# Nanobody replacements against a YCII-related domain-containing protein, position by position

The target is a bacterial YCII-related domain-containing protein.

Target sequence: MHALAKRLTTEEIKRAWMGWFTKYGDKFTDSGNPFMPGKEVTSAEVKDLPHDKNAITGYSIIKAESMDEALKIAQDCPMITSMRVYEAATM

Starting nanobody (VHH), numbered sequentially along the chain: DVQLVESGGGLVQPGGSLRLSCAASGDISDIVETGWYRQAPGKQRELVATIRINGSPNYADSVKGRFTISRDNAKNTVYLQMNSLRPEDTAVYYCNAKKLMDGGPLAPYWGQGTLVTVSS

The predicted pose of the binder on its target:
Amino acid sequence: MHALAKRLTTEEIKRAWMGWFTKYGDKFTDSGNPFMPGKEVTSAEVKDLPHDKNAITGYSIIKAESMDEALKIAQDCPMITSMRVYEAATM
Amino acid sequence: DVQLVESGGGLVQPGGSLRLSCAASGDISDIVETGWYRQAPGKQRELVATIRINGSPNYADSVKGRFTISRDNAKNTVYLQMNSLRPEDTAVYYCNAKKLMDGGPLAPYWGQGTLVTVSS
């Protein structure tokens, strides 16, 4: 059970997110956008992806010196479920 | 519930300058990022410059050193100072704000755009 499951108000949760964006503002190049419901394409088919609590619902882009730094920033996030962290190569 | 109004676009010669303004009104609490995007005819909309809630700017490589983003919190207005303008800067410039919403990811809001034409 995540610490945020202790019946925090909507305002308390929002304030924690605002704090996170403020604290790491120097790291963000794009704070993010929400995702519309997605689809998965294979060689055989196109499927609608579910848009439930397990869906990826948005993204953020940061510049970090290492994957370790990116993970520390992500762990400090007051997320409800999880955050998947990837490094994209820029050439 | 957030309205963004751009102004300051126009016709300018290469090497000239313009200053764009984006005035925000409505429920402007909890905006975490404001910025400028542009779209030239036949091209995809691209990021130009953004400013985070803590004041940190970010710029596209193509405008670094020529454009400066700034914010006046008292006026709820974000500015884009565009210097050393080139013909390839010709585009419609759109203001964007990203607002933190209850229980969800950021919600984007867009202005209507202001045309910048850089031509002899």
């Amino acid at each position: 059970m995540h610490a945020l499951a202790k019946r925090l108000t909507t305002e308390e949760i929002k304030r924690a997110w605002m704090g996170w964006f403020t604290k790491y503002g120097d790291k963000f190049t794009d704070s993010g956008n929400p995702f519309m419901p997605g689809k998965e394409v294979t060689s055989a088919e196109v499927k609608d992806l579910p848009h439930d609590k397990n869906a990826i619902t948005g993204y953020s882009i940061i510049k970090a010196e290492s994957m370790d730094e990116a993970l520390k920033i992500a762990q400090d996030c007051p997320m409800i479920t999880s955050m998947r962290v990837y490094e994209a190569a820029t050439m | 519930d957030v309205q963004l109004v751009e102004s300051g676009g126009g016709l300018v010669q290469p090497g000239g300058s313009l200053r764009l303004s984006c005035a925000a009104s409505g429920d402007i609490s909890d905006i975490v990022e404001t910025g400028w995007y542009r779209q030239a005819p036949g091209k995809q909309r691209e990021l130009v410059a953004t400013i985070r809630i803590n004041g940190s700017p970010n710029y596209a490589d193509s405008v670094k050193g020529r454009f400066t983003i700034s914010r006046d919190n008292a006026k709820n207005t974000v500015y884009l100072q565009m210097n050393s303008l080139r013909p390839e800067d010709t585009a419609v410039y759109y203001c964007n704000a990203k607002k933190l919403m209850d229980g969800g990811p950021l919600a984007p809001y867009w202005g209507q755009g202001t045309l910048v034409t850089v031509s002899s």

Every structure and every binding effect described here was computed; none was measured in a lab.

## CDR3, positions 104 and 98

The first mutant was G104W, made on the starting nanobody, and it was predicted to gain affinity for the target. G104 sits in CDR3 and had no steady contact with the target, since glycine has no side chain to offer. W104 lay against target W17 and F21 on the helices and G58 and Y59 in a loop, and it hydrogen-bonded to target S60. The binder's D102 lost its salt bridge with target K14 along the way. The likely reason for the gain is that a large aromatic ring filled space beside other aromatic residues. G104W was carried forward as the new reference.

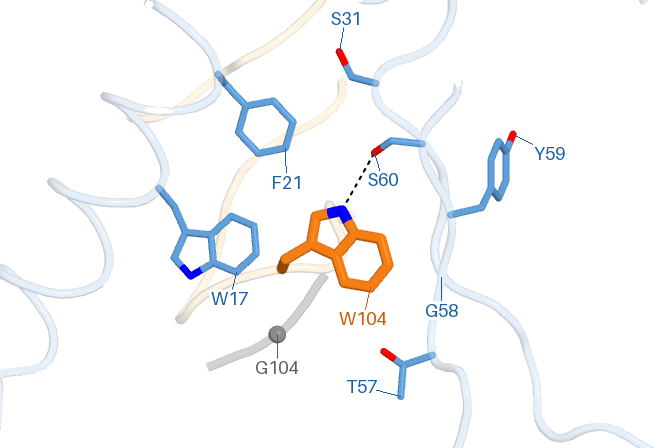
Close-up of G104W, with the old side chain in gray, the new one in orange and target residues W17, F21, S31, T57, G58, Y59 and S60 in blue. Only one of the repeated predictions is pictured each time, with dashes for its possible hydrogen bonds; the text goes by what most predictions agree on, which may be fewer bonds.

Next came K98T, also in CDR3. Predicted affinity for this mutant went down, and by a lot. In the reference, K98 formed a salt bridge with target D30, hydrogen-bonded to the backbone of target G32 and rested against that glycine. The model could not place T98 with confidence, so its new contacts can't be described. Threonine is short and uncharged, so the loss of the charge pairing with target D30 probably explains much of the drop. The reference stayed as it was.

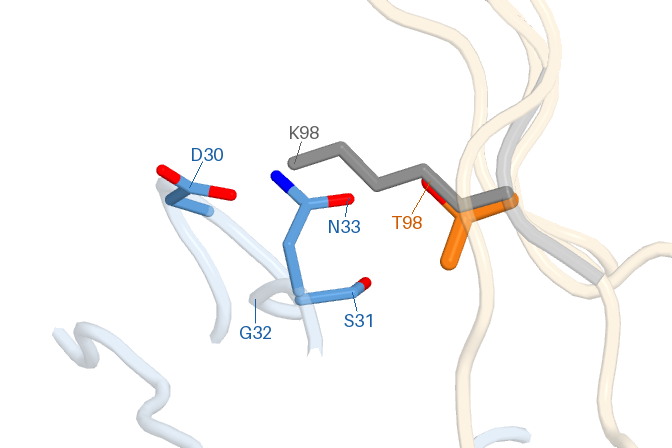
Close-up of K98T, showing target residues D30, S31, G32 and N33.

## CDR2 position 53, CDR3 position 101 and CDR2 position 52

I tried I53D in CDR2; binding to the target dropped, per the model, though not as steeply as with K98T. In the reference, I53 made a greasy contact with target T22. D53 swapped that for a hydrogen bond to the same threonine, and the neighboring N54 lost its hydrogen bond to target D26. My inference is that a charged side chain was a poor trade for a hydrophobic one here, with target F21 and M18 close by. It was not carried forward.

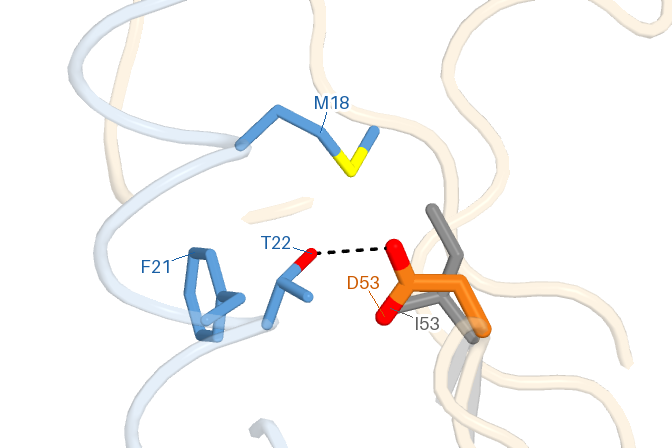
Close-up of I53D, showing target residues M18, F21 and T22.

M101L, back in CDR3, went down as null for predicted binding. M101 had only grazed target K14, and L101 only grazed target K14 and T10. Both side chains are hydrophobic and of similar size, and neither did much at the interface, so a flat result is unsurprising. The reference was kept.

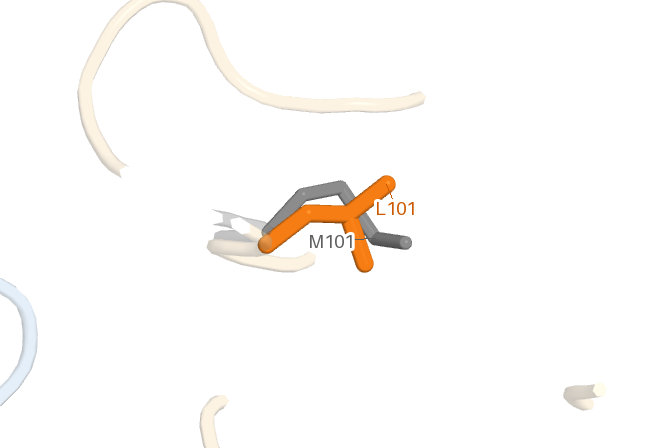
Close-up of M101L, in which no target residue is close enough to be drawn.

With the reference as the baseline, R52Q was predicted to keep affinity for the target about where it was. R52 is a CDR2 residue whose side chain hydrogen-bonded to the backbone of target G25 and F28 and lay against both. Q52 kept only the contact with G25 and picked up a hydrogen bond to target S31. Around it, N54 and S56 lost their hydrogen bonds to target D26, and N58 lost its bond to the backbone of target T29, while I53 gained contact with target M18. Those losses look worse than the outcome, and the contacts don't settle why. The reference did not change.

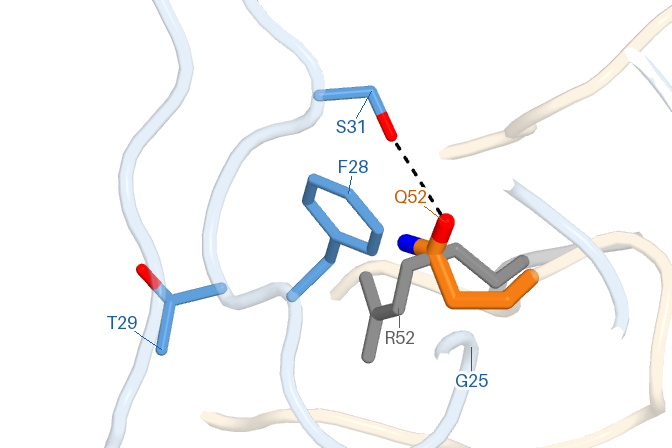
Close-up of R52Q, showing target residues G25, F28, T29 and S31.

## CDR3, positions 98 and 103

K98S was predicted to lose a great deal of affinity for the target. The reference still had K98 paired with target D30 and bonded to the backbone of target G32. As with threonine, the model gave no reliable placement for S98. Serine is also small and neutral, so it cannot replace a positive charge facing target D30, which fits the earlier result at this position. The reference stood.

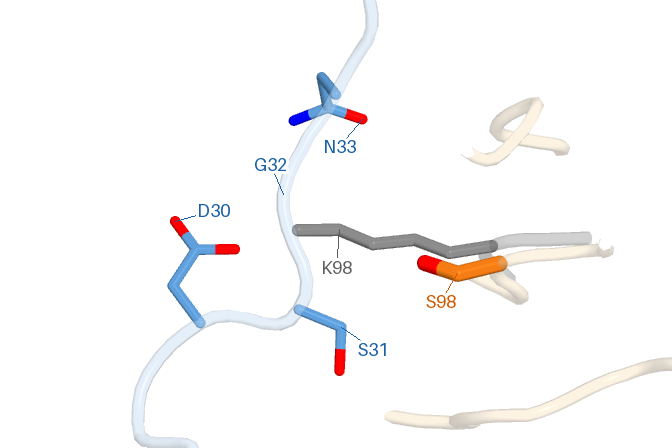
Close-up of K98S, showing target residues D30, S31, G32 and N33.

Predicted affinity for the G103Y mutant stayed about the same. G103 is the CDR3 neighbor of W104 and had only a marginal contact with target W17. Y103 settled against that tryptophan, and the backbone of the binder's M101 gained a hydrogen bond to target K14. More aromatic contact did not translate into a predicted gain. Perhaps W104 already supplied most of what this patch could use, but that is a guess. G103 remained in the reference.

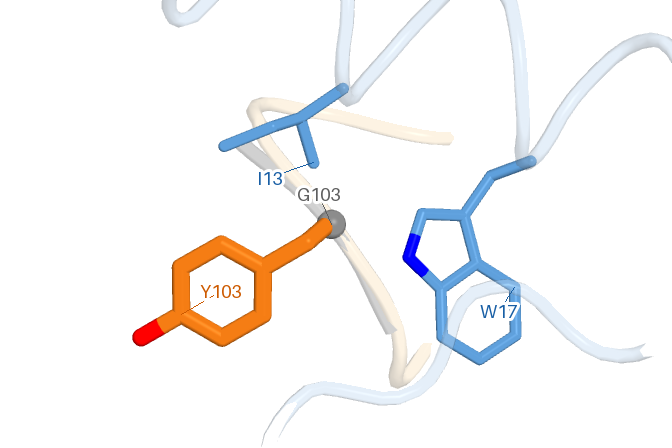
Close-up of G103Y, showing target residues I13 and W17.

## CDR2, position 56

I tried S56K; binding to the target fell sharply, per the model. S56 had hydrogen-bonded to target D26 and touched it. K56 still touched D26 but lost the hydrogen bond, and no salt bridge replaced it. Elsewhere, the binder's D30, E33 and N58 each lost a contact, with target M18, S31 and T29 respectively, while I53 reached target M18 and P105 reached target G58. The long side chain may have been too big for a spot that suited serine. S56 was retained.

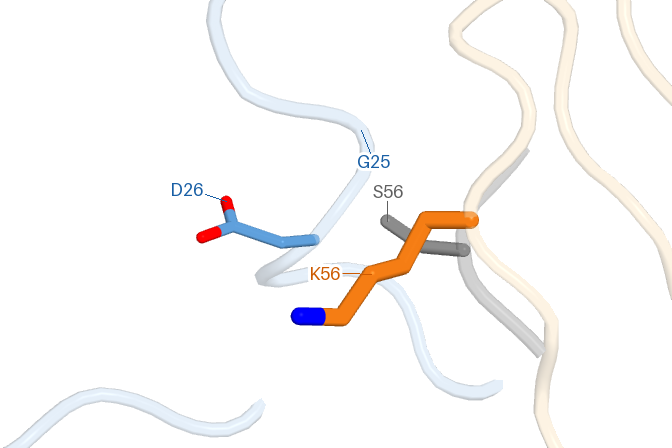
Close-up of S56K, showing target residues G25 and D26.

S56R went down as strongly unfavorable for predicted binding. This time the new side chain did form a salt bridge with target D26 and stayed in contact with it. The binder's D30 lost its contact with target M18, and I53 and P105 made the same gains as in the lysine mutant. On contacts alone this ought to look fine, so they don't explain the result. Bulk is the plainest feature shared with lysine, but that is only an inference. The reference was unchanged.

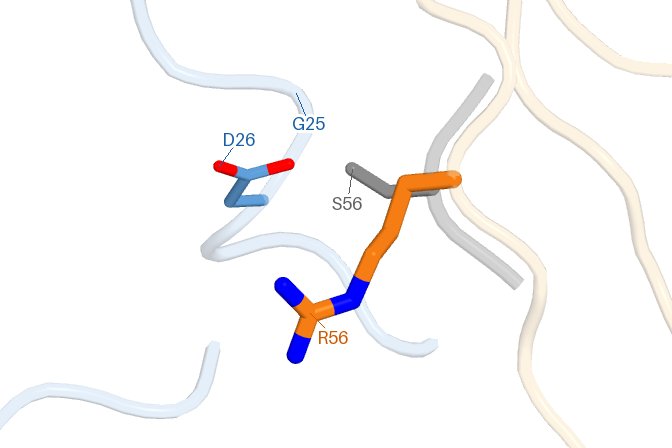
Close-up of S56R, showing target residues G25 and D26.

## CDR3, position 106

With the reference as the baseline, L106P was predicted to raise affinity for the target. L106, in CDR3, had lain against target F21 and S31. P106 kept both contacts and added target G32. I53 now reached target M18 and F21, while the binder's D30 lost M18 and came close to target E11, a like charge. R52 lost its hydrogen bond to the backbone of target G25, and S56 lost some contact with target D26. Proline is compact and rigid, which may have suited this loop better than leucine. L106P joined G104W in the new reference.

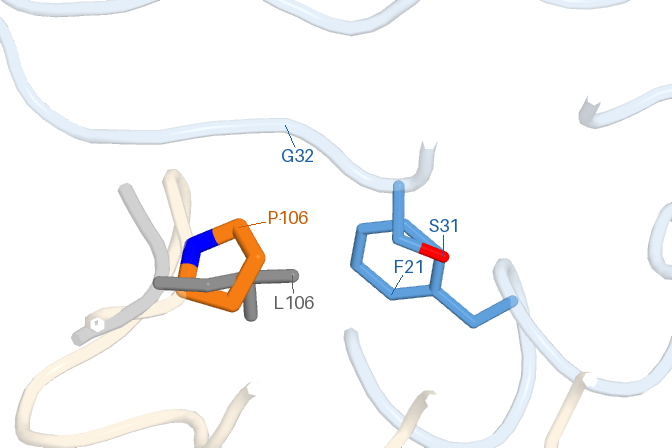
Close-up of L106P, showing target residues F21, S31 and G32.

The P106Y mutant, built on that reference, was predicted to lose affinity for the target by a wide margin. Y106 made more contacts than P106 did: it touched target F21, S31, G32, N33 and P34 and hydrogen-bonded to the backbone of S31, G32, N33 and Y59. But L100 and W104 both lost contact with target F21, and N54 lost its hydrogen bond to target D26. A bulky ring may have disturbed its neighbors, though the contacts don't account for so large a drop. P106 stayed.

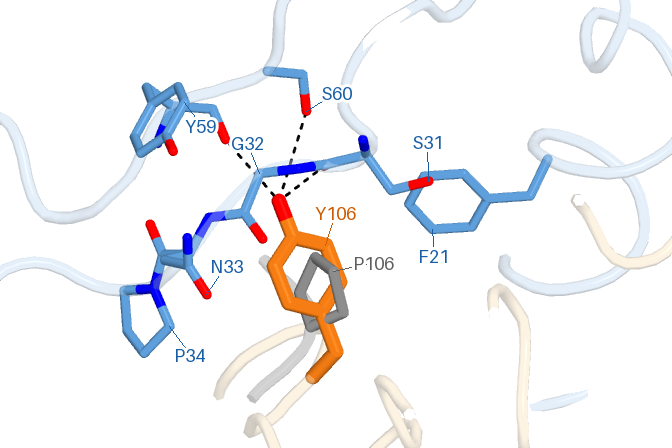
Close-up of P106Y, showing target residues F21, S31, G32, N33, P34, Y59 and S60.

## CDR1 position 30, with CDR2 position 56 and CDR3 position 98

Predicted affinity for the D30N mutant stayed about level. The binder's D30, in CDR1, had a salt bridge with target K14 but also sat near the like charge of target E11. N30 is neutral, so it gave up the salt bridge and the repulsion together, keeping only its contact with K14. Those two effects may have roughly cancelled. The reference kept D30.

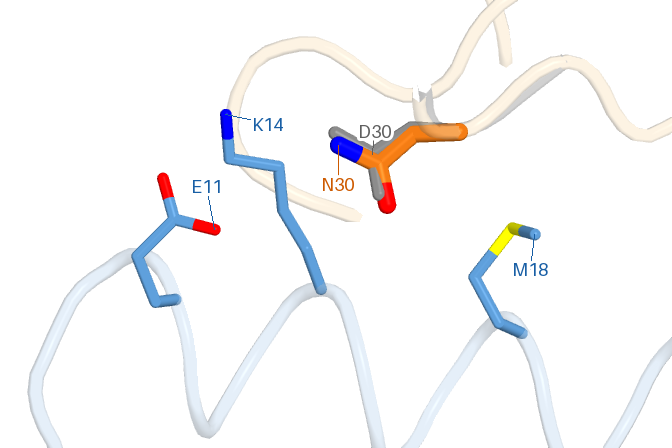
Close-up of D30N, showing target residues E11, K14 and M18.

I tried S56D; binding to the target dropped, per the model, less severely than with lysine or arginine. S56 had a hydrogen bond to target D26. D56 lost it and placed one negative charge beside another. N54 also lost its hydrogen bond to D26 and its contact with target T22, while V32 gained contact with target M18. Charge repulsion is the natural reading. S56 was kept.

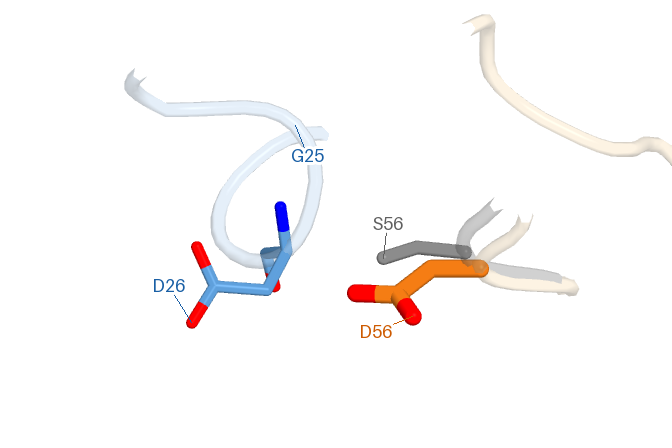
Close-up of S56D, showing target residues G25 and D26.

K98H went down as strongly unfavorable for predicted binding. Unlike the smaller replacements, H98 was placed clearly: it kept the hydrogen bond to the backbone of target G32 and added one to target N33. What it lost was the salt bridge with target D30. Histidine is often neutral, so it is a weak stand-in for lysine's charge. E33 and N54 also each lost a hydrogen bond, to the backbone of target S31 and to target D26. The reference held.

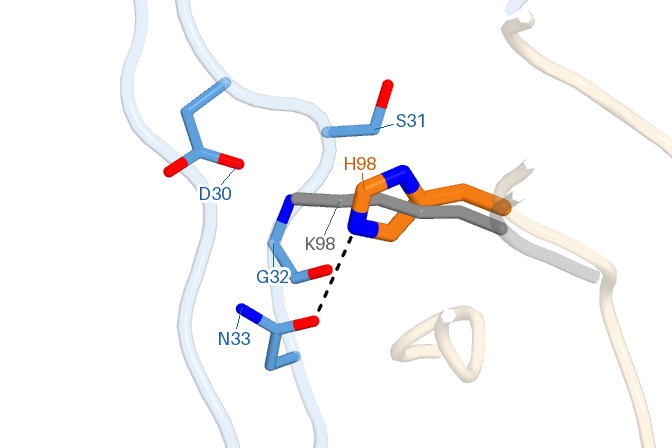
Close-up of K98H, showing target residues D30, S31, G32 and N33.

With the reference as the baseline, D30F was predicted to raise affinity for the target. The binder's D30 had been paired with target K14 while crowding target E11. F30 dropped both charge interactions and lay across target E11, K14, R15 and M18, and L100 gained contact with K14. A broad hydrophobic ring probably used this helix surface better than a small charged group. D30F was carried forward with G104W and L106P.

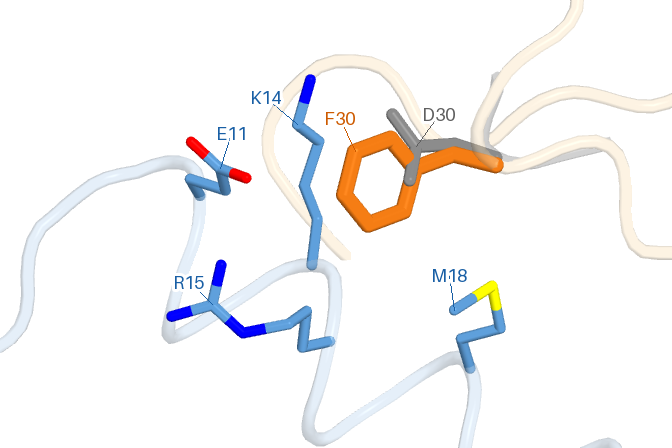
Close-up of D30F, showing target residues E11, K14, R15 and M18.

## CDR3 position 104 and CDR2 positions 52 and 56

The W104G mutant, which put the original glycine back, was predicted to lose much of its affinity for the target. W104 by now touched target W17, F21, G58, Y59 and M83 and hydrogen-bonded to target S60. G104 had no steady contact at all, and the one gain was a hydrogen bond from N54 to the backbone of target T22. Losing that much aromatic surface is a sufficient explanation. W104 stayed.

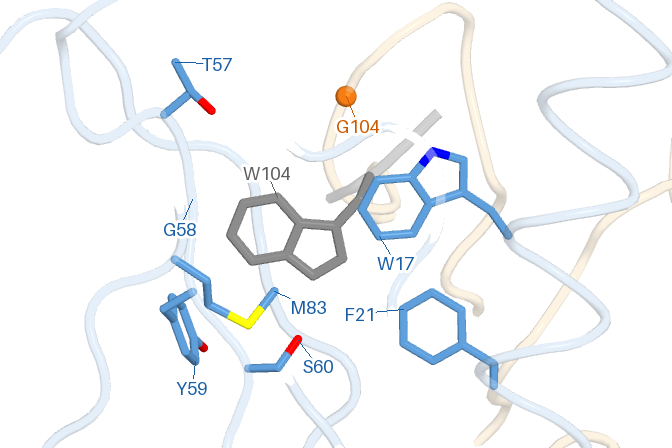
Close-up of W104G, showing target residues W17, F21, T57, G58, Y59, S60 and M83.

Predicted affinity for the R52M mutant stayed about the same. R52 had touched target G25 and F28 and hydrogen-bonded to the backbone of F28. M52 lost that bond but spread over target F21, G25, F28 and S31. Added hydrophobic contact may have offset the lost polar one. The reference kept R52.

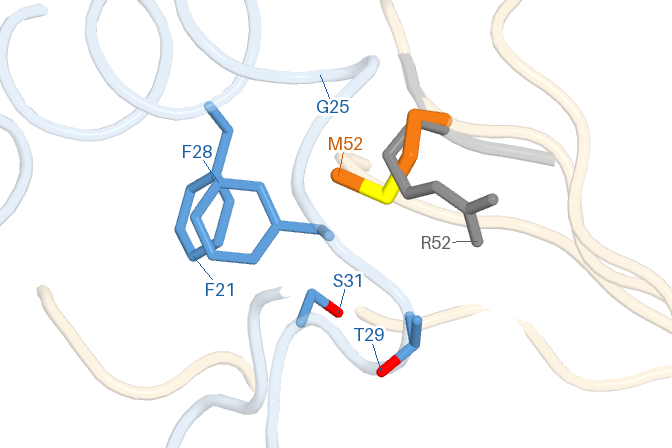
Close-up of R52M, showing target residues F21, G25, F28, T29 and S31.

I tried S56N; binding to the target held about steady, per the model. S56 had its hydrogen bond to target D26. N56 bonded to the backbone of target G25 instead and touched both G25 and D26, while N54 lost contact with target T22. Asparagine is neutral, polar and still fairly small, which may be why it was tolerated. S56 remained.

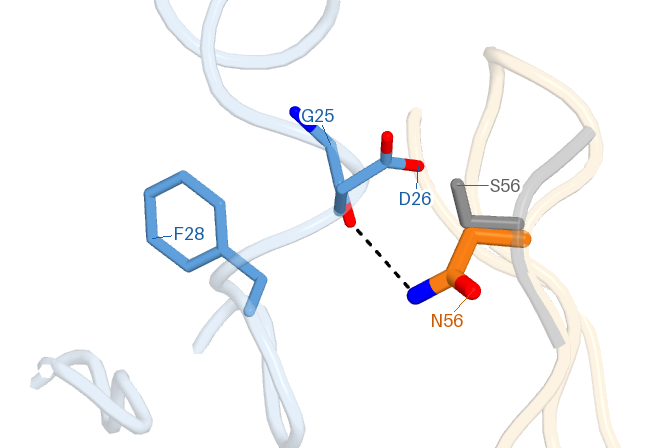
Close-up of S56N, showing target residues G25, D26 and F28.

The best design overall was therefore the starting nanobody with D30F/G104W/L106P, predicted to bind far better than the start.

Final sequence: DVQLVESGGGLVQPGGSLRLSCAASGDISFIVETGWYRQAPGKQRELVATIRINGSPNYADSVKGRFTISRDNAKNTVYLQMNSLRPEDTAVYYCNAKKLMDGWPPAPYWGQGTLVTVSS

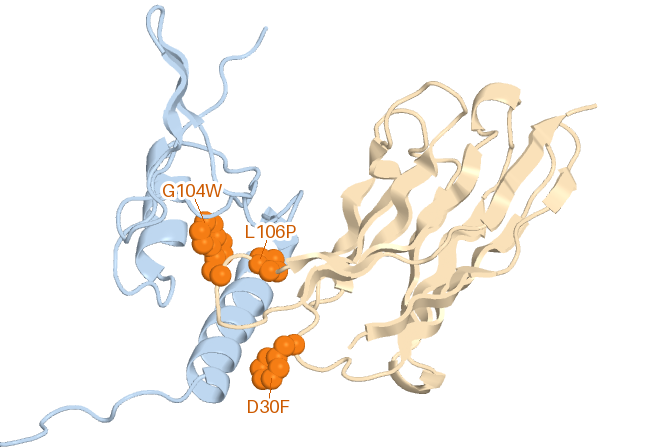
The whole final complex, with the target in pale blue, the binder in pale orange and the side chains that differ from the start as orange spheres.

## What this target wants from a binder

The predictions favor a large aromatic at 104, against target W17, F21 and Y59. Tryptophan helped when added and cost a lot when removed; no other aromatic was tried.

They favor lysine at 98, facing target D30. Threonine, serine and histidine all fell far behind, and histidine did so despite keeping a hydrogen bond to target G32.

At 30, a hydrophobic aromatic beat both aspartate and asparagine on the helix surface around target K14 and M18. The salt bridge to K14 seemed to be worth little.

At 106, compact proline beat leucine, and tyrosine did badly despite its many contacts, so contact count is a poor guide there.

At 56, next to target D26, keep the side chain small, polar and neutral: serine and asparagine were level, while aspartate, lysine and arginine all lost ground. Arginine's failure remains unexplained.

At 53, avoid aspartate; isoleucine's hydrophobic contact looks useful, though nothing else was tested. Positions 52, 101 and 103 tolerated the replacements tried, so they look like places to adjust other properties rather than to seek predicted affinity.